# Reading an antibody interface with a DUF2283 protein

The target is a DUF2283 domain-containing protein from Bacillaceae: MTRVKIQENQIKYDKRHDVLHVFFYPDFMTIDDEEYPGVLVRRSIKDEETITGLTILDFTKMQSKDILPSILPQYDFDEIAIH

The starting binder is an antibody Fv: VH: QVQLVQSGAEVKKPGSSVKVSCKASGYNVADRFLHWVRQAPGQGLEWIGYILPKYGLLEYNQKFKDKATITADESTNTAYMELSSLRSEDTAVYYCARRGGNNYYWGQGTLVTVSS VL: DIQMTQSPSTLSASVGDRVTITCSASSSVGPLHWYQQKPGKAPKLLIYTVSFRQSGVPARFSGSGSGTEFTLTISSLQPDDFATYYCHQSYNNIWTFGQGTKVEVK

Modelled complex:
Amino acid sequence: MTRVKIQENQIKYDKRHDVLHVFFYPDFMTIDDEEYPGVLVRRSIKDEETITGLTILDFTKMQSKDILPSILPQYDFDEIAIH
Amino acid sequence: QVQLVQSGAEVKKPGSSVKVSCKASGYNVADRFLHWVRQAPGQGLEWIGYILPKYGLLEYNQKFKDKATITADESTNTAYMELSSLRSEDTAVYYCARRGGNNYYWGQGTLVTVSS
Amino acid sequence: DIQMTQSPSTLSASVGDRVTITCSASSSVGPLHWYQQKPGKAPKLLIYTVSFRQSGVPARFSGSGSGTEFTLTISSLQPDDFATYYCHQSYNNIWTFGQGTKVEVK
Repeated sequence: MTRVKIQENQIKYDKRHDVLHVFFYPDFMTIDDEEYPGVLVRRSIKDEETITGLTILDFTKMQSKDILPSILPQYDFDEIAIH
Repeated sequence: QVQLVQSGAEVKKPGSSVKVSCKASGYNVADRFLHWVRQAPGQGLEWIGYILPKYGLLEYNQKFKDKATITADESTNTAYMELSSLRSEDTAVYYCARRGGNNYYWGQGTLVTVSS
Repeated sequence: DIQMTQSPSTLSASVGDRVTITCSASSSVGPLHWYQQKPGKAPKLLIYTVSFRQSGVPARFSGSGSGTEFTLTISSLQPDDFATYYCHQSYNNIWTFGQGTKVEVK
């Protein structure tokens, strides 16, 4: 299964609070679900399926614990440059 | 934990109205679609409509647009559905429901009985 | 509006039988779900998005289909499976349910 690469222009990282924001479809109206503690998945209101964005709290902590592959296996977080 | 807890059963006379409540816990009622569904005795599920307060969205099945009024009170985290001009065919169990992630959460149902 | 038609409306079966329920849509639908309902209880989600089993649902339940034709299969019916089953489409948050299929003891 090929993991989706997250592009630099889709990312906003809040260094002060260690929050990663990902915007796949920033103009869509969304429903936000905390599908795992500290991981918000935004989905299109049209189908409540299509992922439009993500918000990941304590991002560097979650990466160091290698949690994200089990929660969001379809995405590649390892190459994200923060700063 | 997401929960939807509905108000108790009602017995009403024809021509009156009823307001069913659906108290949400574990999330903010403003942030999600909340749907109302009815099921008459021995019958299937019928969608009534939804509210999504975050975007000011409200939609009704055409069959119910002159029967039902859906509202939400964010200060109490509670959605409401009011049925007007009740008739015997409005006798049904009324459910509130929402989608969350890959699940659908349903209230326990509220039986509304309309009889003289 | 999308209309959903389930077949059959009622099905008599024995424990161990393979049970197949179909759901036909009047036009192509997006997300399609399957519920089980027992008397006096709210519907319980079995299958979401055509083919994904909800947590805690036994492996004997499976869903398939695309476009306008969808199937719920119970590979070996168990006593707990006598119930009514509904398909549900939810695209654009306009919900439509099939009329239901009652699975009852033969």

The site combines hydrophobic target residues (Met29, Ile31, Ile45) with acidic ones (Asp32, Asp33, Asp47, Glu48, Glu49). Antibody residues are marked heavy-chain or light-chain, and unmarked residues belong to the target. Numbering runs sequentially along each chain.

All structures and binding effects here are computed, not measured. Each step is compared with the baseline, the best design so far.

## The heavy chain beside target Asp33

Heavy-chain Arg32 lies against Ile31, Asp32 and Asp33, hydrogen-bonding to the Asp32 backbone and forming a salt bridge with Asp33. What does R32H do?

It is predicted to strengthen binding greatly and joins the baseline. Histidine gives up the salt bridge but keeps the Ile31 contact and the backbone bond, so a compact ring may fit better than a long, flexible side chain.

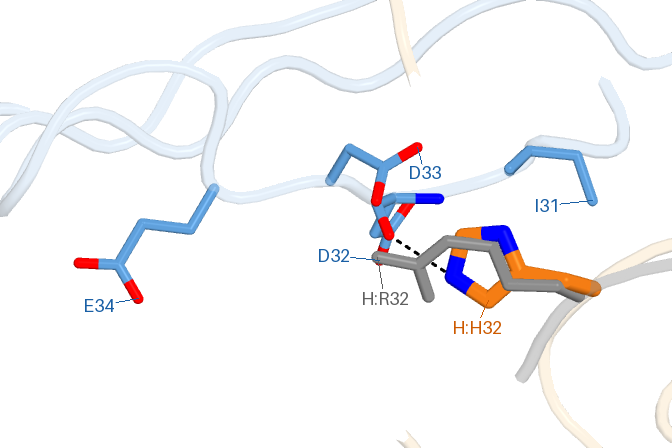
Heavy-chain R32H, with the old side chain gray, the new one orange and target Ile31 to Glu34 blue. Each close-up shows one of several predicted models, with close polar atoms joined by dashes; the discussion ignores those that don't recur across predictions.

Heavy-chain Gly101 grazes Asp33, Glu35, Arg43 and Glu48, while light-chain Gly30 has no lasting contact. How does heavy-chain G101N/light-chain G30S fare?

The pair is predicted to strengthen binding, and both mutations are kept. The new asparagine rests against Glu35 and Val41, and its backbone hydrogen-bonds to Glu35 and Arg43. The antibody shifts, bonding heavy-chain His35 to Glu48. These contacts may explain the gain, though neither mutation is tested alone.

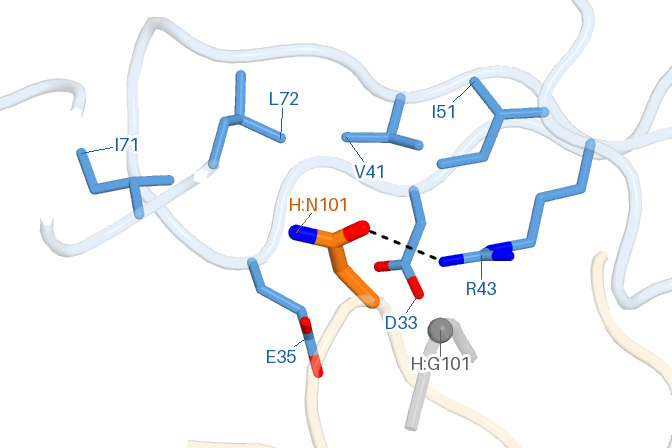
Heavy-chain G101N with target Asp33, Glu35, Val41 and Arg43.

## Around target Glu35, Glu48 and Glu49

Heavy-chain Tyr104 hydrogen-bonds to Glu49, and light-chain Asn92 brushes Lys46 and Asp47. What follows from heavy-chain Y104F/light-chain N92D?

Binding is predicted to weaken sharply. The pose moves, the phenylalanine loses steady contact and the aspartate only skims Lys46. Either the missing hydroxyl or the added negative charge near an acidic loop could be responsible.

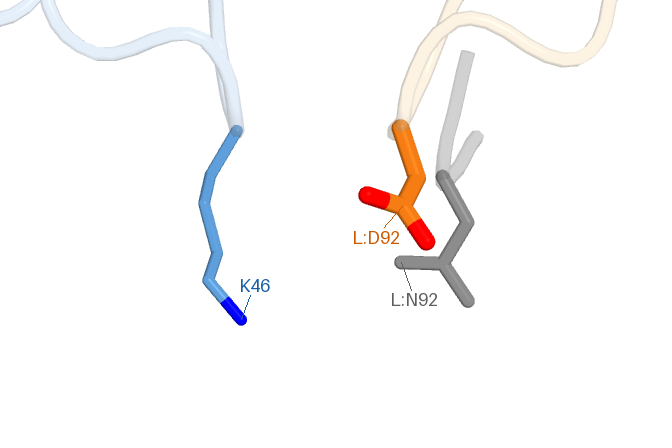
Light-chain N92D beside target Lys46, with the old binder laid onto the new pose.

Heavy-chain His35 hydrogen-bonds to Glu48, and heavy-chain Gly100 lightly meets Asp33, Glu35 and Arg43. What about H35V/G100Y?

This step is predicted to weaken binding greatly, and no reliable pose emerges. Valine cannot supply the side-chain bond, and tyrosine may crowd the loop.

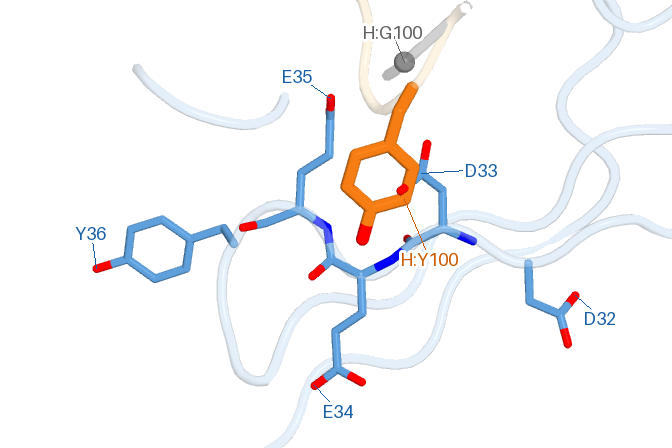
Heavy-chain G100Y on the baseline pose, with target Asp32 to Tyr36.

Heavy-chain Tyr105 hydrogen-bonds to Glu35, light-chain His33 does so to Glu49, and light-chain Phe52 rests on Pro73 and Gln74. What happens with heavy-chain Y105T and light-chain H33N/F52N?

Together they are predicted to weaken binding severely, leaving the pose uncertain. The shorter side chains may fail to reach their partners.

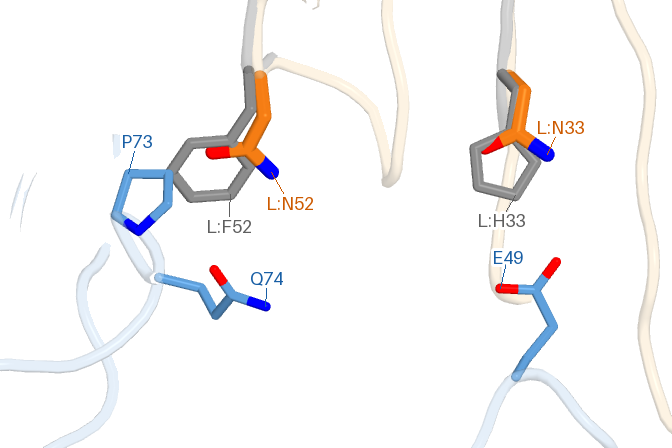
Light-chain H33N/F52N on the baseline pose, with target Glu49, Pro73 and Gln74.

## The light-chain flank and heavy-chain loops

Heavy-chain Asn102 skims Glu35, Ser70 and Ile71, light-chain Tyr48 grazes Pro73, and light-chain Phe52 covers Pro73 and Gln74. How does heavy-chain N102S with light-chain Y48Q/F52R compare?

Predicted binding weakens greatly. The serine hydrogen-bonds to Glu35 in a shifted pose, but neither light-chain replacement holds a contact. Losing the aromatic rings may outweigh the new bonds.

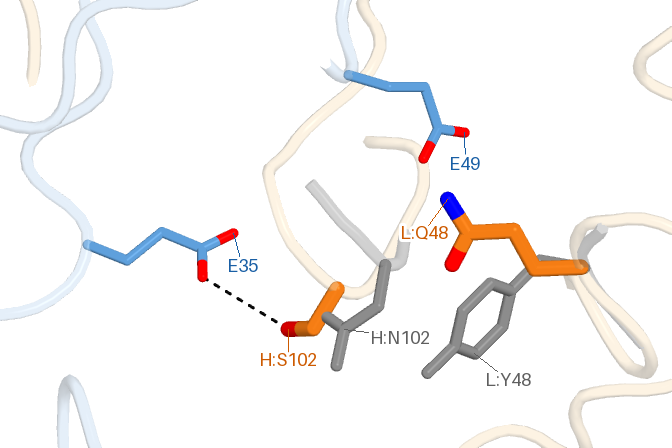
Heavy-chain N102S/light-chain Y48Q with target Glu35 and Glu49, the old binder laid onto the new pose.

Heavy-chain Arg99 lies against Glu48 and forms a salt bridge with Glu49, but sits near the like-charged Arg43. What if R99H accompanies light-chain Y48S, which replaces the ring grazing Pro73?

The combination is predicted to weaken binding sharply, with no dependable pose. Mostly neutral histidine is probably a poor partner for Glu49, although the lost ring may also matter.

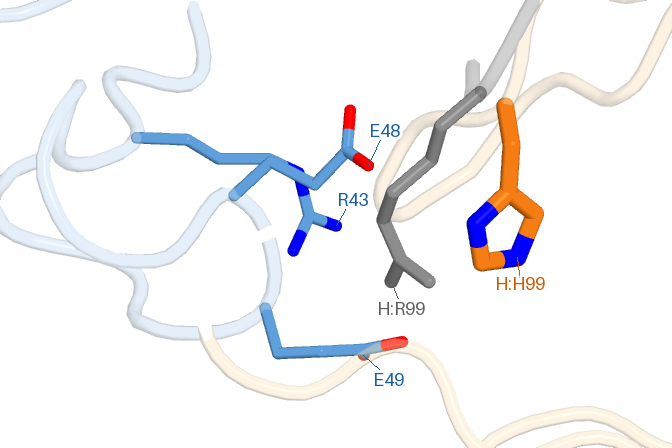
Heavy-chain R99H on the baseline pose, with target Arg43, Glu48 and Glu49.

Heavy-chain Tyr55 contacts Met29 and Ile45 and hydrogen-bonds to the Thr30 backbone, while heavy-chain Gly100 brushes Asp33, Glu35 and Arg43. What does Y55R/G100V bring?

It is predicted to weaken binding greatly, and the antibody cannot be placed reliably. Arginine may suit the hydrophobic patch poorly, and valine may restrict the loop.

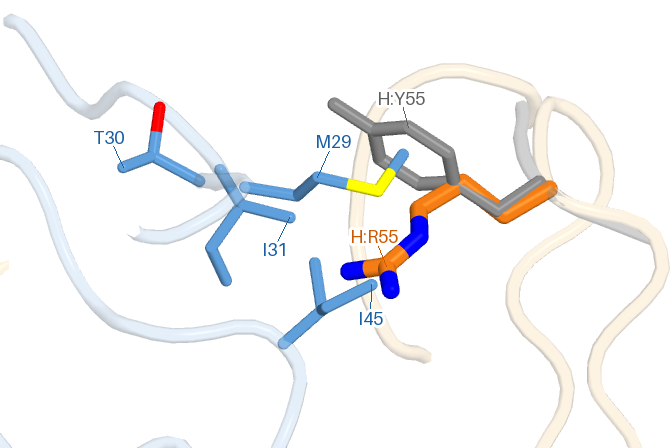
Heavy-chain Y55R on the baseline pose, with target Met29, Thr30, Ile31 and Ile45.

Light-chain Ser51 only just reaches Met1. What is the effect of S51P?

Binding is predicted to weaken severely, even though proline settles against Met1. Light-chain Trp95 loses its bond to Glu48 while other contacts form, so the contacts give no clear explanation. Proline may strain the backbone.

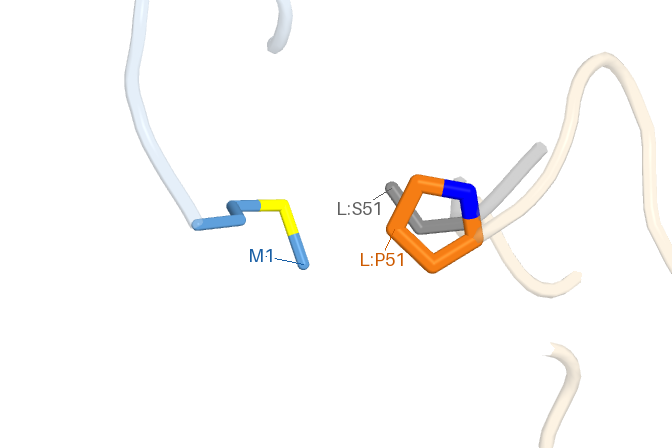
Light-chain S51P beside target Met1.

Heavy-chain Phe33 lies against Ile31, Ile45 and Glu48, and heavy-chain Arg99 pairs with Glu49. How does F33L/R99Q turn out?

This pair is predicted to weaken binding greatly and yields no trustworthy pose. Losing the salt bridge is a plausible cause, but the step does not separate the mutations.

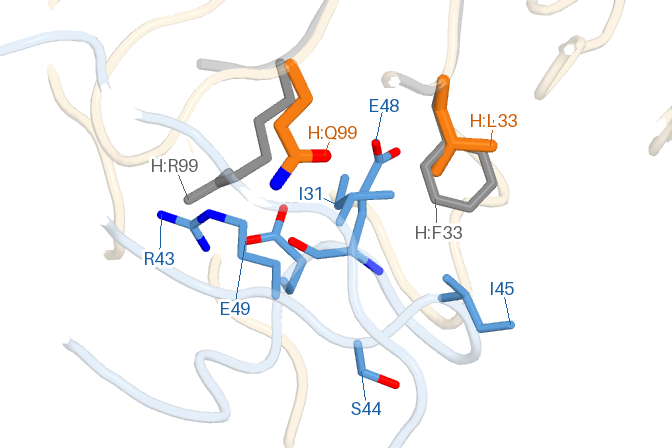
Heavy-chain F33L/R99Q on the baseline pose, with target Ile31, Ile45, Glu48 and Glu49.

Light-chain Tyr48, a framework residue, makes only glancing contact with Pro73. What does Y48R do alone?

It is predicted to weaken binding sharply. Arginine finds no steady partner, and the pose shifts, breaking the bond from heavy-chain His35 to Glu48. An aromatic ring here may help orient the antibody.

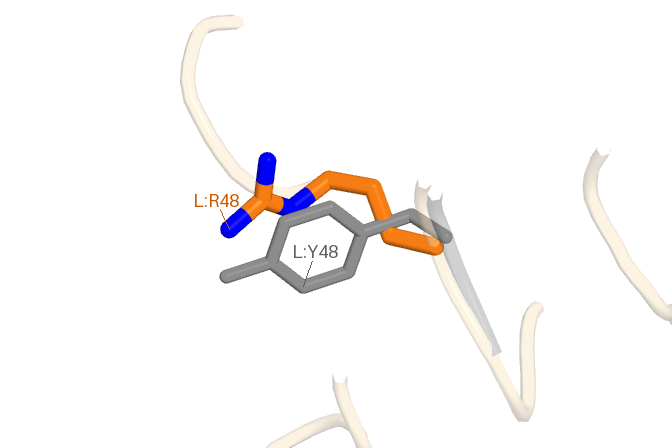
Light-chain Y48R, with the old binder laid onto the new pose.

## The target's Ile45–Glu49 loop and its surroundings

Heavy-chain Arg99 and light-chain Ser90 both contact Glu49, while heavy-chain Gly100 skims Asp33, Glu35 and Arg43. What comes of heavy-chain R99Q/G100W with light-chain S90K?

Predicted binding weakens greatly. Tryptophan hydrogen-bonds to Asp33, but glutamine holds no contact and lysine merely brushes Glu48. The altered pose loses hydrogen bonds to Glu35 and Glu49, probably costing more than it gains.

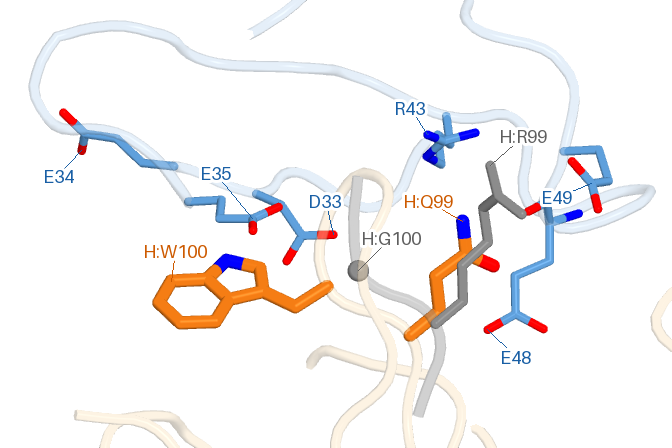
Heavy-chain R99Q/G100W with target Asp33, Glu35, Arg43, Glu48 and Glu49.

Heavy-chain Phe33 spans Ile31, Ile45 and Glu48. How does F33H compare?

The mutation is predicted to weaken binding severely. Histidine hydrogen-bonds to Glu48 and the Ile45 backbone but leaves Ile31, and light-chain Trp95 loses its Glu48 bond. Hydrophobic contact seems more valuable here than added polar bonds.

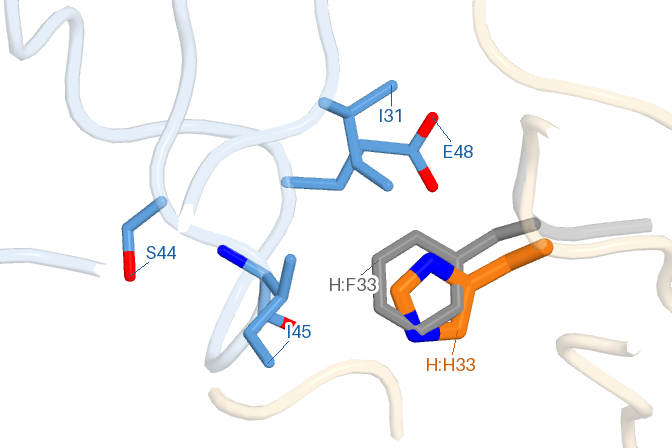
Heavy-chain F33H with target Ile31, Ser44, Ile45 and Glu48.

Light-chain Phe52 sits against Pro73 and Gln74. What changes with F52L?

It is predicted to weaken binding. Leucine makes no lasting contact, suggesting that this surface needs the reach or flat face of a ring.

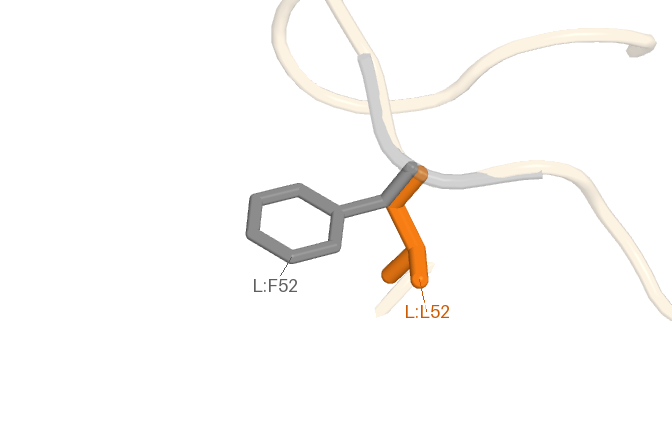
Light-chain F52L, with the old binder laid onto the new pose.

Heavy-chain Arg99 pairs with Glu49, heavy-chain Gly100 grazes Asp33, Glu35 and Arg43, and light-chain Tyr91 brushes Asp47. What about heavy-chain R99Y/G100D with light-chain Y91R?

Binding is predicted to weaken greatly, and the pose is unresolved. Removing a positive charge and adding a negative one probably sets the heavy-chain loop against its acidic surroundings.

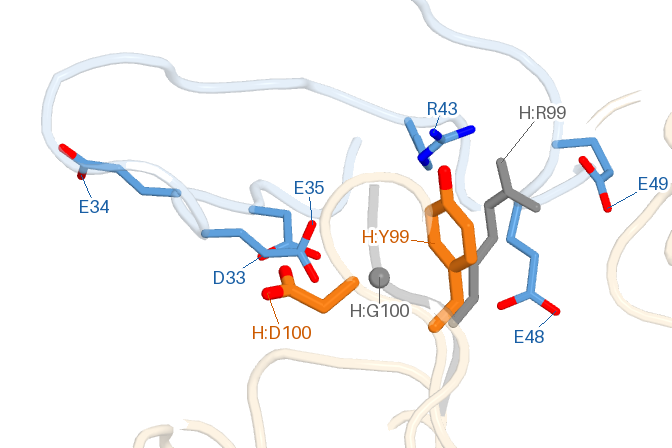
Heavy-chain R99Y/G100D on the baseline pose, with target Asp33, Glu35, Arg43, Glu48 and Glu49.

Heavy-chain Phe33 contacts Ile31, Ile45 and Glu48, while light-chain Tyr48 and light-chain Ser51 skim Pro73 and Met1, respectively. How does heavy-chain F33L with light-chain Y48W/S51H fare?

The set is predicted to strengthen binding and becomes the baseline. Leucine retains Ile31 and Glu48, tryptophan lies against Pro73 and Gln74, and histidine rests on Met1. Fuller light-chain packing may explain the gain, though no single mutation can be credited.

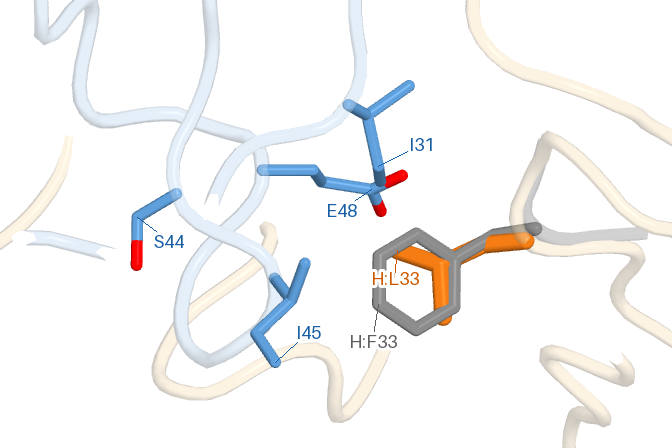
Heavy-chain F33L with target Ile31, Ser44, Ile45 and Glu48.

## The whole interface

The best design carries heavy-chain R32H/F33L/G101N and light-chain G30S/Y48W/S51H, and is predicted to bind far more strongly than the start: VH: QVQLVQSGAEVKKPGSSVKVSCKASGYNVADHLLHWVRQAPGQGLEWIGYILPKYGLLEYNQKFKDKATITADESTNTAYMELSSLRSEDTAVYYCARRGNNNYYWGQGTLVTVSS VL: DIQMTQSPSTLSASVGDRVTITCSASSSVSPLHWYQQKPGKAPKLLIWTVHFRQSGVPARFSGSGSGTEFTLTISSLQPDDFATYYCHQSYNNIWTFGQGTKVEVK

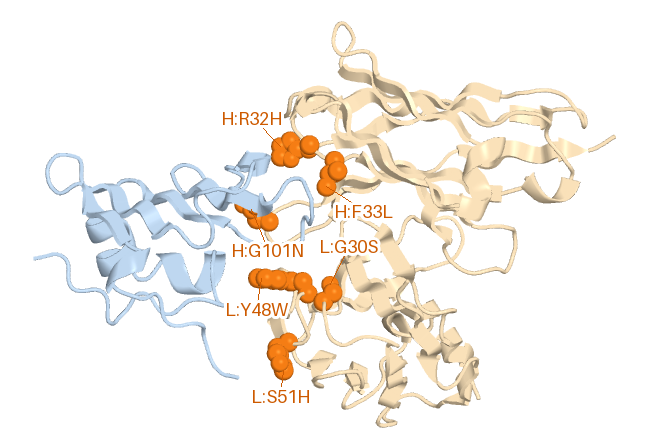
The final complex, with the target pale blue, the binder pale orange and the mutated side chains as orange spheres.

Around Ile31 and Ile45, the predictions favor histidine over arginine at heavy-chain 32, a hydrophobic side chain at heavy-chain 33 and probably tyrosine at heavy-chain 55. Against Pro73 and Gln74, they favor aromatic rings at light-chain 48 and 52.

For the acidic residues, they favor keeping the positive charges of heavy-chain Arg98 and Arg99, together with hydrogen bonds from heavy-chain His35, Asn101, Tyr104 and Tyr105 and from light-chain His33 and Trp95. This network is inferred from contacts and combined mutations.

The predictions disfavor proline at light-chain 51 and trading hydrophobic packing for polar bonds at heavy-chain 33. Replacing heavy-chain Arg99 or enlarging heavy-chain Gly100 also looks worth avoiding, although neither is tested alone.